# Designing a minibinder against a Nocardiopsis DUF4440 protein

The target is a DUF4440 domain-containing protein from Nocardiopsis, shown here as what may be a single domain: MDPTSAVHEAITAEMRLLEPDLRADPTRARALLAPDFTEYGSSGTVYDRAAILDLLQHHNSGPAVRHRPHVHHMAGRQLAPGLVQLTYTTSTTGHRSLRSSLWRQDSDHTWRCFFHQATPTRP

The starting binder is a 73-residue miniprotein: SYKDFTVEQLLAAFRKTVRHHSMIEGASPEDALIVYKKVLYKYENGEDVSDEDRELLFKKINDLLDAIGNDIQ

Modelled complex:
């Protein structure tokens, strides 16, 4: 797969993972995360896949209002065959974070995120 | 809207939300807990829970959810 196609597939998958309806469905969200997925949250909290799936479902379900963050400067580059790095910025009222994701294409040709990190920055 | 939910539903939603919020490093839910405890006391004692109380509790739920959403992907 050429680098442009790999980057587009990873960006598409990242944007799906930001969709409220997908985040509310742990089966669909789990399909986009590697078993060894790790996330460093903006607070410095370390989450594993199970924790992220639980938080995504709660944040995007029930009576509370769901809000998609605004995504800016989404960019990707292929670091190696089947390995894409994405970088982007998210903003909501009073909160802005720089973000990086690492996506790996597994042997079944499915792209899965195995690492995400957020760094808070000035709003 | 807060009007779509009963007091019982708001209290249950708050409990679940604060549990998840507590996972966040440096989480500080004190202001929200004050509102929750006031509404819970009224509810348990059969006192009237005003629209203002319900609206404020709903706002605190959303404040905690915003913190969760800002911390994760």
């Amino acid at each position: 797969m050429d680098p442009t196609s790999a980057v587009h597939e990873a960006i598409t998958a990242e944007m799906r993972l930001l969709e409220p309806d997908l985040r509310a469905d742990p089966t669909r969200a789990r399909a986009l995360l590697a078993p060894d997925f790790t996330e460093y949250g903006s607070s410095g909290t370390v989450y594993d896949r199970a924790a992220i799936l639980d938080l995504l479902q709660h944040h995007n379900s029930g009576p509370a209002v769901r809000h998609r963050p605004h995504v800016h400067h989404m960019a990707g580059r292929q670091l190696a065959p089947g390995l894409v790095q994405l970088t982007y910025t998210t903003s909501t009222t009073g909160h802005r974070s720089l973000r990086s994701s690492l996506w790996r294409q597994d042997s079944d040709h499915t792209w899965r995120c195995f690492f995400h990190q957020a760094t808070p920055t000035r709003p | 809207s807060y009007k779509d939910f009963t007091v019982e539903q708001l209290l249950a939603a708050f409990r679940k939300t604060v549990r998840h919020h507590s996972m966040i490093e440096g989480a500080s839910p004190e202001d929200a807990l004050i509102v929750y405890k006031k509404v819970l006391y009224k509810y348990e004692n059969g006192e009237d829970v005003s629209d203002e109380d319900r609206e404020l509790l709903f706002k605190k739920i959303n404040d905690l959810l915003d913190a969760i959403g800002n911390d994760i992907q």

The site spans helices, strands and loops of the target. Its helical residues include Glu14, Leu17, Arg23 and a stretch from Ala51 to His59. Strands supply Glu39, Gly41, Thr45, Tyr47, His95, Arg99 and His116, while loops supply Ser42, Ser43 and Pro63 through His67. The binder meets this surface mainly with its first and third helices and its C-terminal tail.

All structures and binding effects described here come from computation, and none has been measured in the laboratory. Each mutant is made from, and compared with, the best design so far, called the reference. Mutations are always in the binder.

## 1. Gln73 to Leu

Changing the binder's C-terminal Gln73 to Leu is expected to enhance affinity. The glutamine hydrogen bonds to the target's Glu14 and rests against His116. Leucine gives up that bond but lies against both Leu17 and His116 of the target, keeping the backbone hydrogen bonds to Arg23 and Glu39. Burying a nonpolar side chain here is probably worth more than the polar contact, although a salt bridge also appears between binder Asp66 and target Arg66. This mutant becomes the reference.

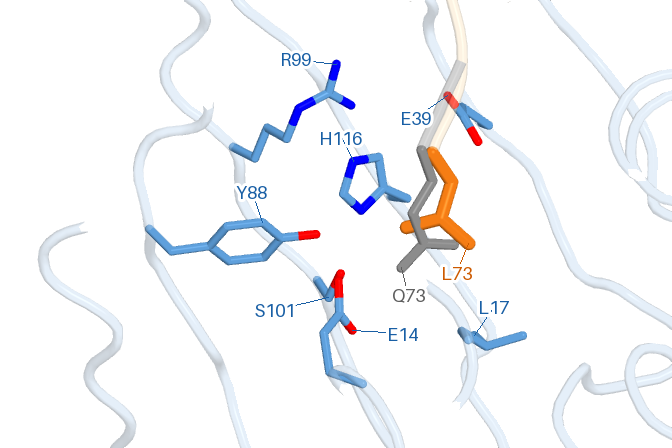
Gln73 to Leu, with the old side chain in gray, the new one in orange and target residues, including Glu14, Leu17 and His116, in blue. In every panel, a dashed line is a polar contact in that particular model; the text follows the consensus of the predictions, so the two can differ.

## 2. Phe5 to Tyr

Phe5 to Tyr, in a loop near the binder's N-terminus, is predicted to be neutral. Either ring sits against the target's Pro63, a common pairing of aromatic and proline rings. The tyrosine adds a hydrogen bond to the Pro63 backbone, which may do little more than replace a bond to water. The reference keeps Phe5.

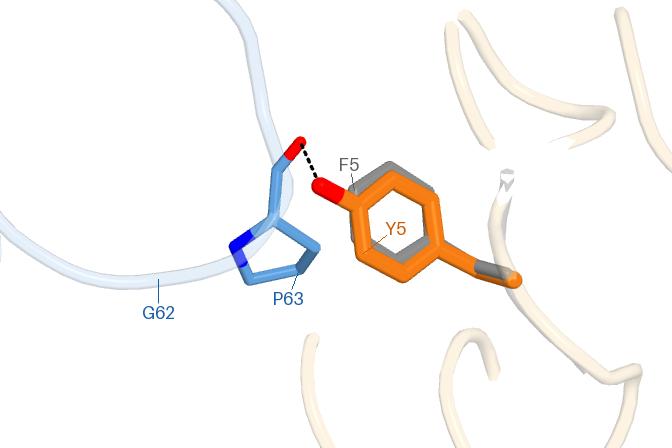
Phe5 to Tyr beside the target's Gly62 and Pro63.

## 3. Asn70 to Gln and Asp71 to Thr

Together, Asn70 to Gln and Asp71 to Thr rank far worse. In the reference, these residues at the end of helix 3 form a polar network. Asn70 hydrogen bonds to the target's Thr92 and, through its backbone, to Ser42 and Arg99. Asp71 bonds to the target's Ser42 and Ser43 backbone and to the Ser43 and Tyr47 side chains. The mutant cannot be placed reliably on the target. Disruption of this network is a likely cause, but the two mutations cannot be separated, and both are dropped.

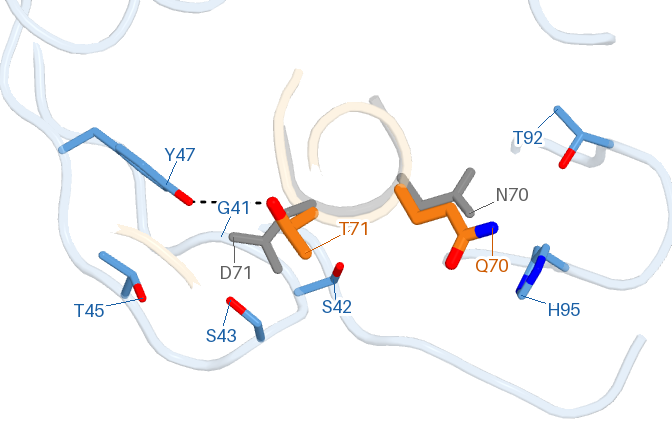
Asn70 to Gln and Asp71 to Thr, with the target's Ser42, Ser43, Tyr47, Thr92 and His95.

## 4. Lys16 to Asp and Asn62 to Gln

The pairing of Lys16 to Asp with Asn62 to Gln is computed to be favorable. On helix 1, the lysine only leans on the target's His58, whereas aspartate also hydrogen bonds to it. On helix 3, glutamine keeps the asparagine's hydrogen bond to target Arg66 and, being longer, also lies along that residue. Either change could supply the gain, and both enter the new reference.

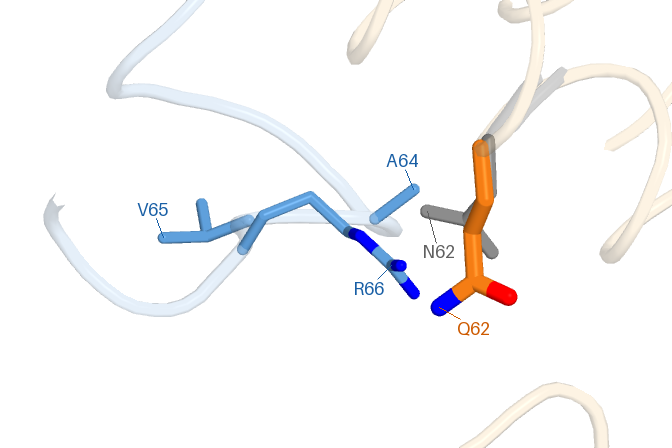
Asn62 to Gln near the target's Ala64, Val65 and Arg66.

## 5. Asp71 to Leu and Leu73 to Tyr

Combining Asp71 to Leu with Leu73 to Tyr is predicted to be strongly deleterious. Tyr73 reaches more of the target than leucine does, touching Leu18, Phe37 and Cys113 and hydrogen bonding to Glu14 and Ser101. Leu71, however, retains only the backbone-to-backbone bond with target Ser42. Losing the aspartate's side-chain bonds plausibly outweighs anything the tyrosine adds, though the ring could also be too large. The reference is unchanged.

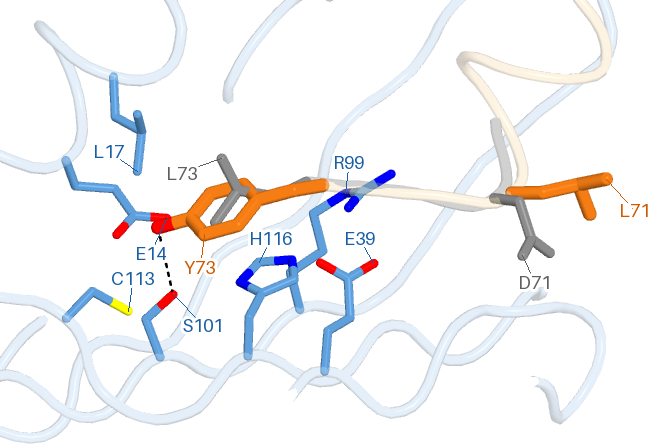
Asp71 to Leu and Leu73 to Tyr, with the target's Glu14, Leu17, Ser101, Cys113 and His116.

## 6. Leu65 to Tyr

With Leu65 changed to Tyr in helix 3, the design ranks worse. Both residues contact the target's His59 and Ala64 and make a backbone hydrogen bond to His59, and tyrosine adds a bond to the His59 backbone. Nearby, though, binder Gln62 and Asp66 stop lying against target Arg66, and binder Asp16 loses its packing on target His58. The bulky ring may disturb its neighbors' fit. Leu65 stays.

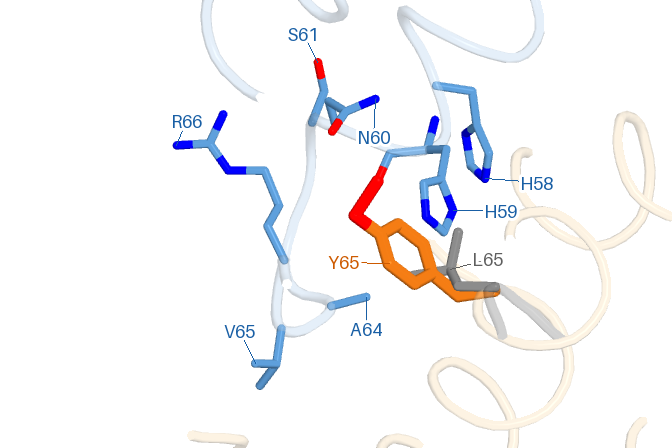
Leu65 to Tyr among the target's His58, His59, Ala64 and Arg66.

## 7. His20 to Met

His20 to Met, on helix 1, leaves the ranking essentially unchanged. Histidine hydrogen bonds to the target's Asp54 and nestles against Leu55 and His58. Methionine touches all of them without the hydrogen bond, and binder Asp16 loses contact with target His58. Filling this space may matter more than the particular polar bonds. The reference retains His20.

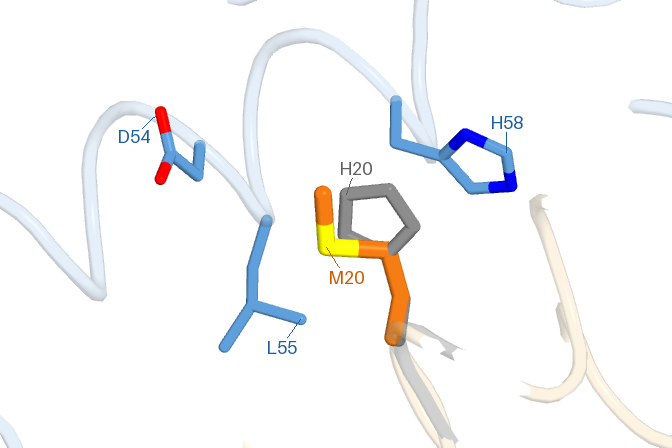
His20 to Met against the target's Asp54, Leu55 and His58.

## 8. Phe5 to Pro, Ile24 to Leu, Asn70 to Gly and Asp71 to Leu

Making Phe5 to Pro, Ile24 to Leu, Asn70 to Gly and Asp71 to Leu at once is expected to reduce affinity sharply. The binder shifts on the target. Pro5 loses the contact with target Pro63, and loop position 24 remains marginal. Gly70 holds only a backbone bond to target Arg99, while Leu71 leaves the serine loop for the target's Glu39, Tyr47 and Ile52. Helix 1 also loses hydrogen bonds to target Asp54 and His58. Damage to the network at positions 70 and 71 is a plausible cause, but no mutation is isolated and none is kept.

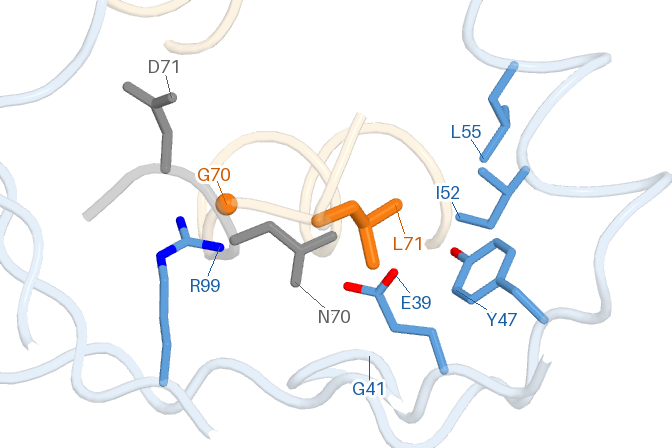
Asn70 to Gly and Asp71 to Leu near the target's Glu39, Tyr47, Ile52 and Arg99, with the old binder laid onto the new pose.

## 9. Ala13 to Met

The prediction for Ala13 to Met is neutral. The helix 1 alanine sits against the target's Pro63, while the longer methionine only grazes Pro63 and Ala64. Binder Gln62 gains a hydrogen bond to the target's Ala64 backbone. Extra length seems to find no pocket to fill, and the reference keeps alanine.

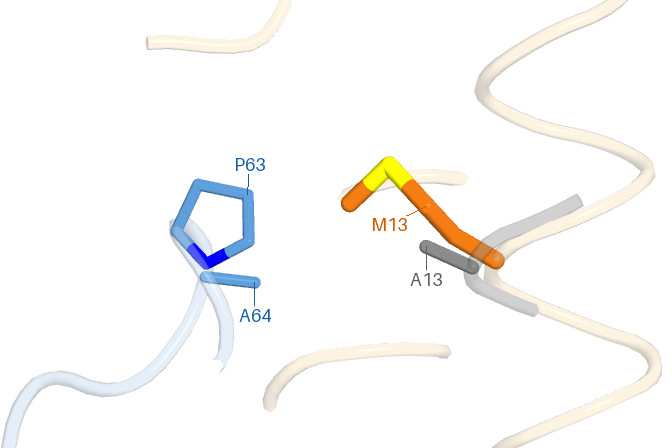
Ala13 to Met beside the target's Pro63 and Ala64.

## 10. Asp66 to Pro

Asp66 to Pro is computed to be unfavorable. The aspartate forms a salt bridge with the target's Arg66, whereas proline merely brushes target His95. Proline also lacks the backbone NH that helical hydrogen bonding needs, so both lost charge pairing and a distorted helix 3 may contribute. Farther away, binder Met23 leaves the target's Ala51 and Leu55 for Tyr47. The mutation is discarded.

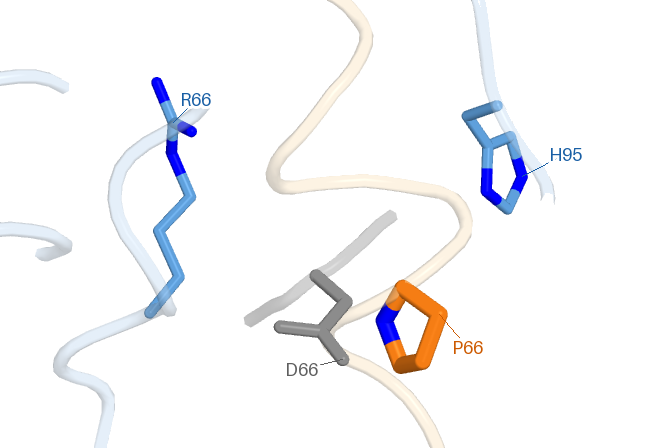
Asp66 to Pro with the target's Arg66 and His95.

## 11. Ile72 to Ala

Trimming Ile72 to Ala makes the design rank far worse. This tail isoleucine fills a hydrophobic pocket formed by the target's Tyr47, Ile52, Leu55 and Leu56, and its backbone hydrogen bonds to Arg99. Alanine reaches only Tyr47. The backbone bond disappears, as does the salt bridge from binder Asp66 to target Arg66. Leaving the pocket largely empty probably removes a major anchor, and Ile72 stays.

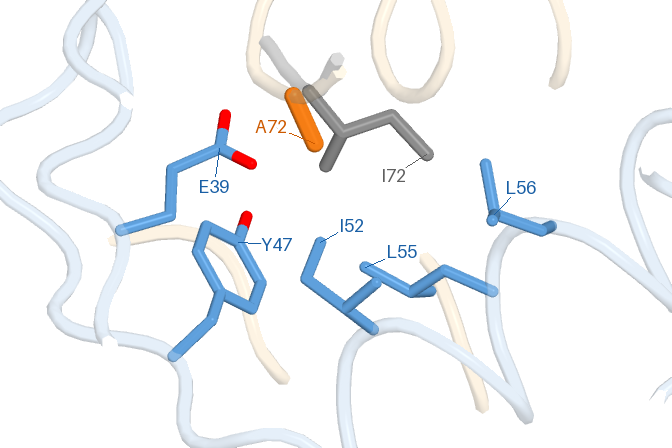
Ile72 to Ala among the target's Tyr47, Ile52, Leu55 and Leu56.

## 12. Phe5 to Asn, Phe58 to Tyr, Leu65 to Gly and Leu73 to Val

The mutant carrying Phe5 to Asn, Phe58 to Tyr, Leu65 to Gly and Leu73 to Val ranks about level with the reference. Asn5 and Tyr58 only skim the target's Pro63, giving up the phenylalanines' contacts with Pro63 and Ala64. Gly65 loses side-chain packing but preserves the backbone bond to target His59. Val73, still nonpolar, keeps its place against target Leu17 and His116. The lost packing appears dispensable, although gains and losses could be cancelling. Nothing is carried forward.

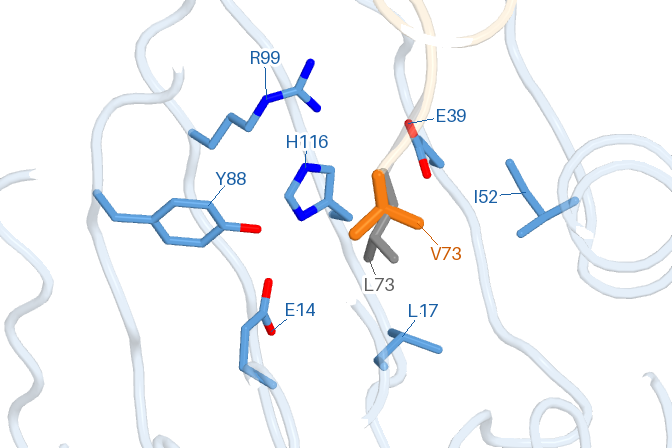
Leu73 to Val with the target's Leu17, Glu39 and His116.

## 13. Phe5 to Trp

Enlarging Phe5 to Trp is predicted to be neutral. The indole rests on the target's Pro63 as the phenyl ring does and finds no new partner. Binder Ala13 loses contact with that proline, and packing around target Arg66 loosens. Ring size seems to matter little here, and the reference stands.

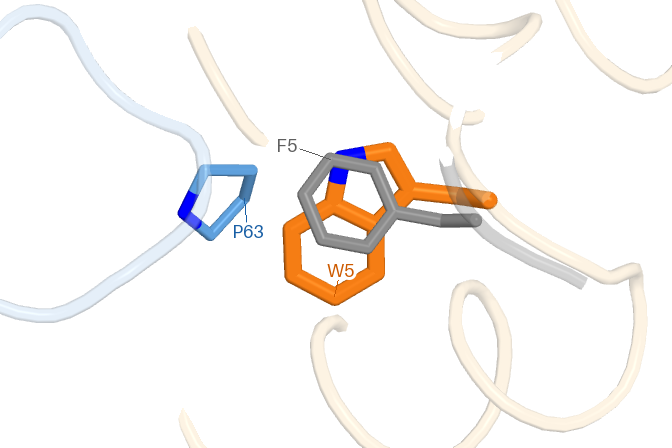
Phe5 to Trp against the target's Pro63.

## 14. Asp16 to Asn, Glu25 to Pro, Leu65 to Met and Asp71 to Gln

The set of Asp16 to Asn, Glu25 to Pro, Leu65 to Met and Asp71 to Gln is computed to be highly unfavorable. In the reference, these positions engage the target's His58, Thr45, His59 and serine loop, respectively. The mutant has no trustworthy bound arrangement, so its contacts cannot be read. Glutamine is longer than aspartate and uncharged, and may fit the loop poorly, but the other mutations could also contribute. All are dropped.

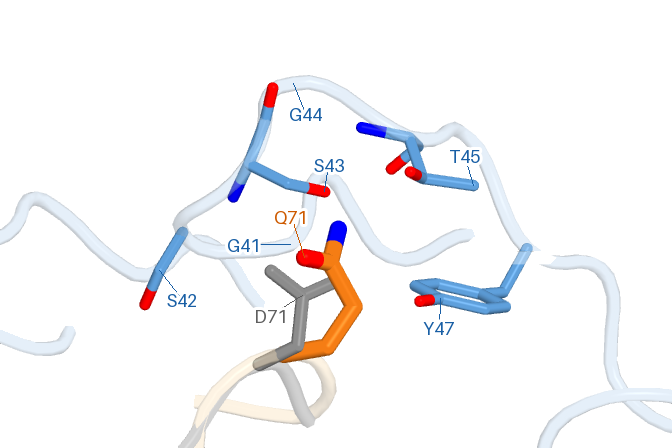
Asp71 to Gln near the target's Ser42, Ser43 and Tyr47, with the mutant laid onto the earlier design's pose.

## 15. Asp71 to Leu

On its own, Asp71 to Leu is expected to reduce affinity greatly. The aspartate's hydrogen bonds to the target's Ser42, Ser43 and Tyr47 vanish, the binder moves, and leucine ends up against target Pro120. A carboxylate suits the backbone NH and hydroxyl groups of this region, while a hydrocarbon side chain cannot satisfy them. This mutation alone could account for the losses in mutants 5 and 8, leaving their other mutations unjudged. Asp71 is retained.

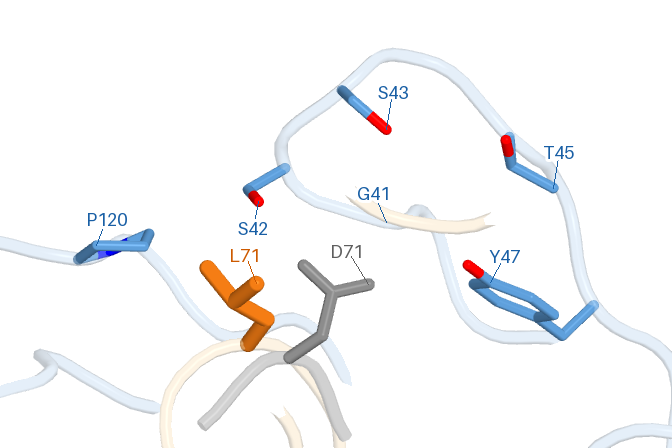
Asp71 to Leu with the target's Ser42, Ser43, Tyr47 and Pro120.

## 16. Phe5 to Tyr, Ala13 to Met, Ile34 to Ala and Ile61 to Leu

Taken together, Phe5 to Tyr, Ala13 to Met, Ile34 to Ala and Ile61 to Leu are predicted to be beneficial. Tyr5 and Met13 both lie against the target's Pro63, like the residues they replace, and each was neutral alone. Neither Ala34 in helix 2 nor Leu61 in helix 3 makes lasting contact with the target. Binder Gln62 gains a bond to the target's Ala64 backbone, but binder Lys59 approaches the like-charged target Arg66. The contacts do not clearly explain the gain, which might involve packing within the binder. The whole set enters the new reference.

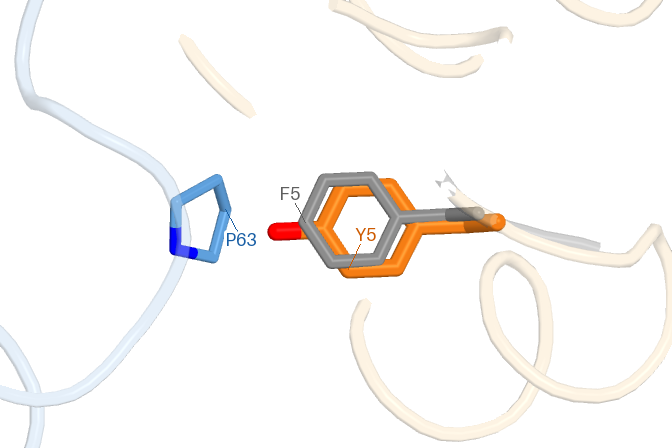
Phe5 to Tyr next to the target's Pro63.

## 17. Gly69 to Met

Replacing Gly69 with Met ranks far worse. The glycine, late in helix 3, hardly meets the target's His59, while methionine presses against both Leu55 and His59. Binder residues 61, 62 and 65 now contact target Pro63, and binder Met23 loses target Ala51. The added side chain may wedge the helix out of position, or the backbone may need glycine's conformational freedom just before Asn70 and Asp71. Gly69 stays.

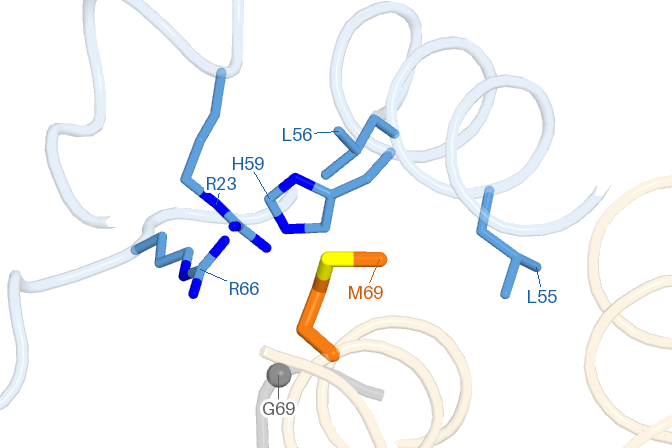
Gly69 to Met near the target's Leu55, Leu56 and His59.

## The resulting design

Mutant 16 is the best overall. It ranks far better than the start, and its interface is predicted with confidence. It carries Phe5 to Tyr, Ala13 to Met, Lys16 to Asp, Ile34 to Ala, Ile61 to Leu, Asn62 to Gln and Gln73 to Leu.

Its sequence is: SYKDYTVEQLLAMFRDTVRHHSMIEGASPEDALAVYKKVLYKYENGEDVSDEDRELLFKKLQDLLDAIGNDIL

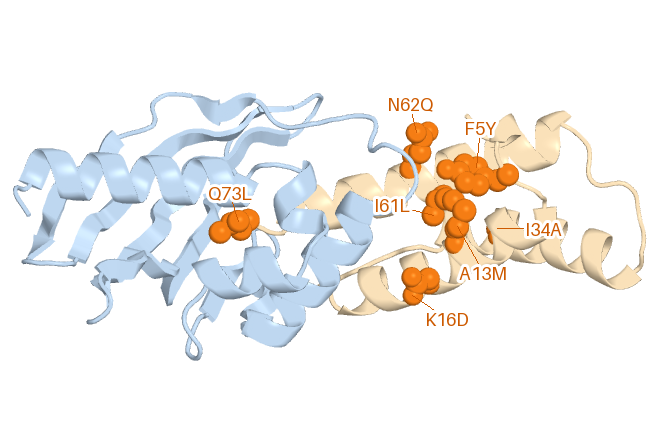
The whole final complex, with the target in pale blue, the binder in pale orange and side chains that differ from the start as orange spheres.

## What this target wants from a binder

The predictions place the core of the interface at the binder's C-terminal end. They favor glycine at 69, aspartate at 71 to bond with the target's Ser42, Ser43 and Tyr47, and a substantial hydrophobic residue such as isoleucine at 72 to fill the pocket by target Leu55. Position 73 prefers leucine to glutamine against target Leu17 and His116, and valine appears tolerable. Asn70 is sensible to keep, although it is never changed alone.

Around this core, the predictions favor aspartate at binder position 66, facing target Arg66. Binder Asp16 and Gln62, which hydrogen bond at target His58 and the loop bearing Arg66, are supported as a pair. Binder positions 5, 13 and 20 are more permissive, accepting different aromatic rings, alanine or methionine, and histidine or methionine, respectively.

The changes to avoid are replacing Asp71, shrinking Ile72, putting proline at 66, and adding bulk at 65 or 69, where new contacts with the target come with weaker predicted binding.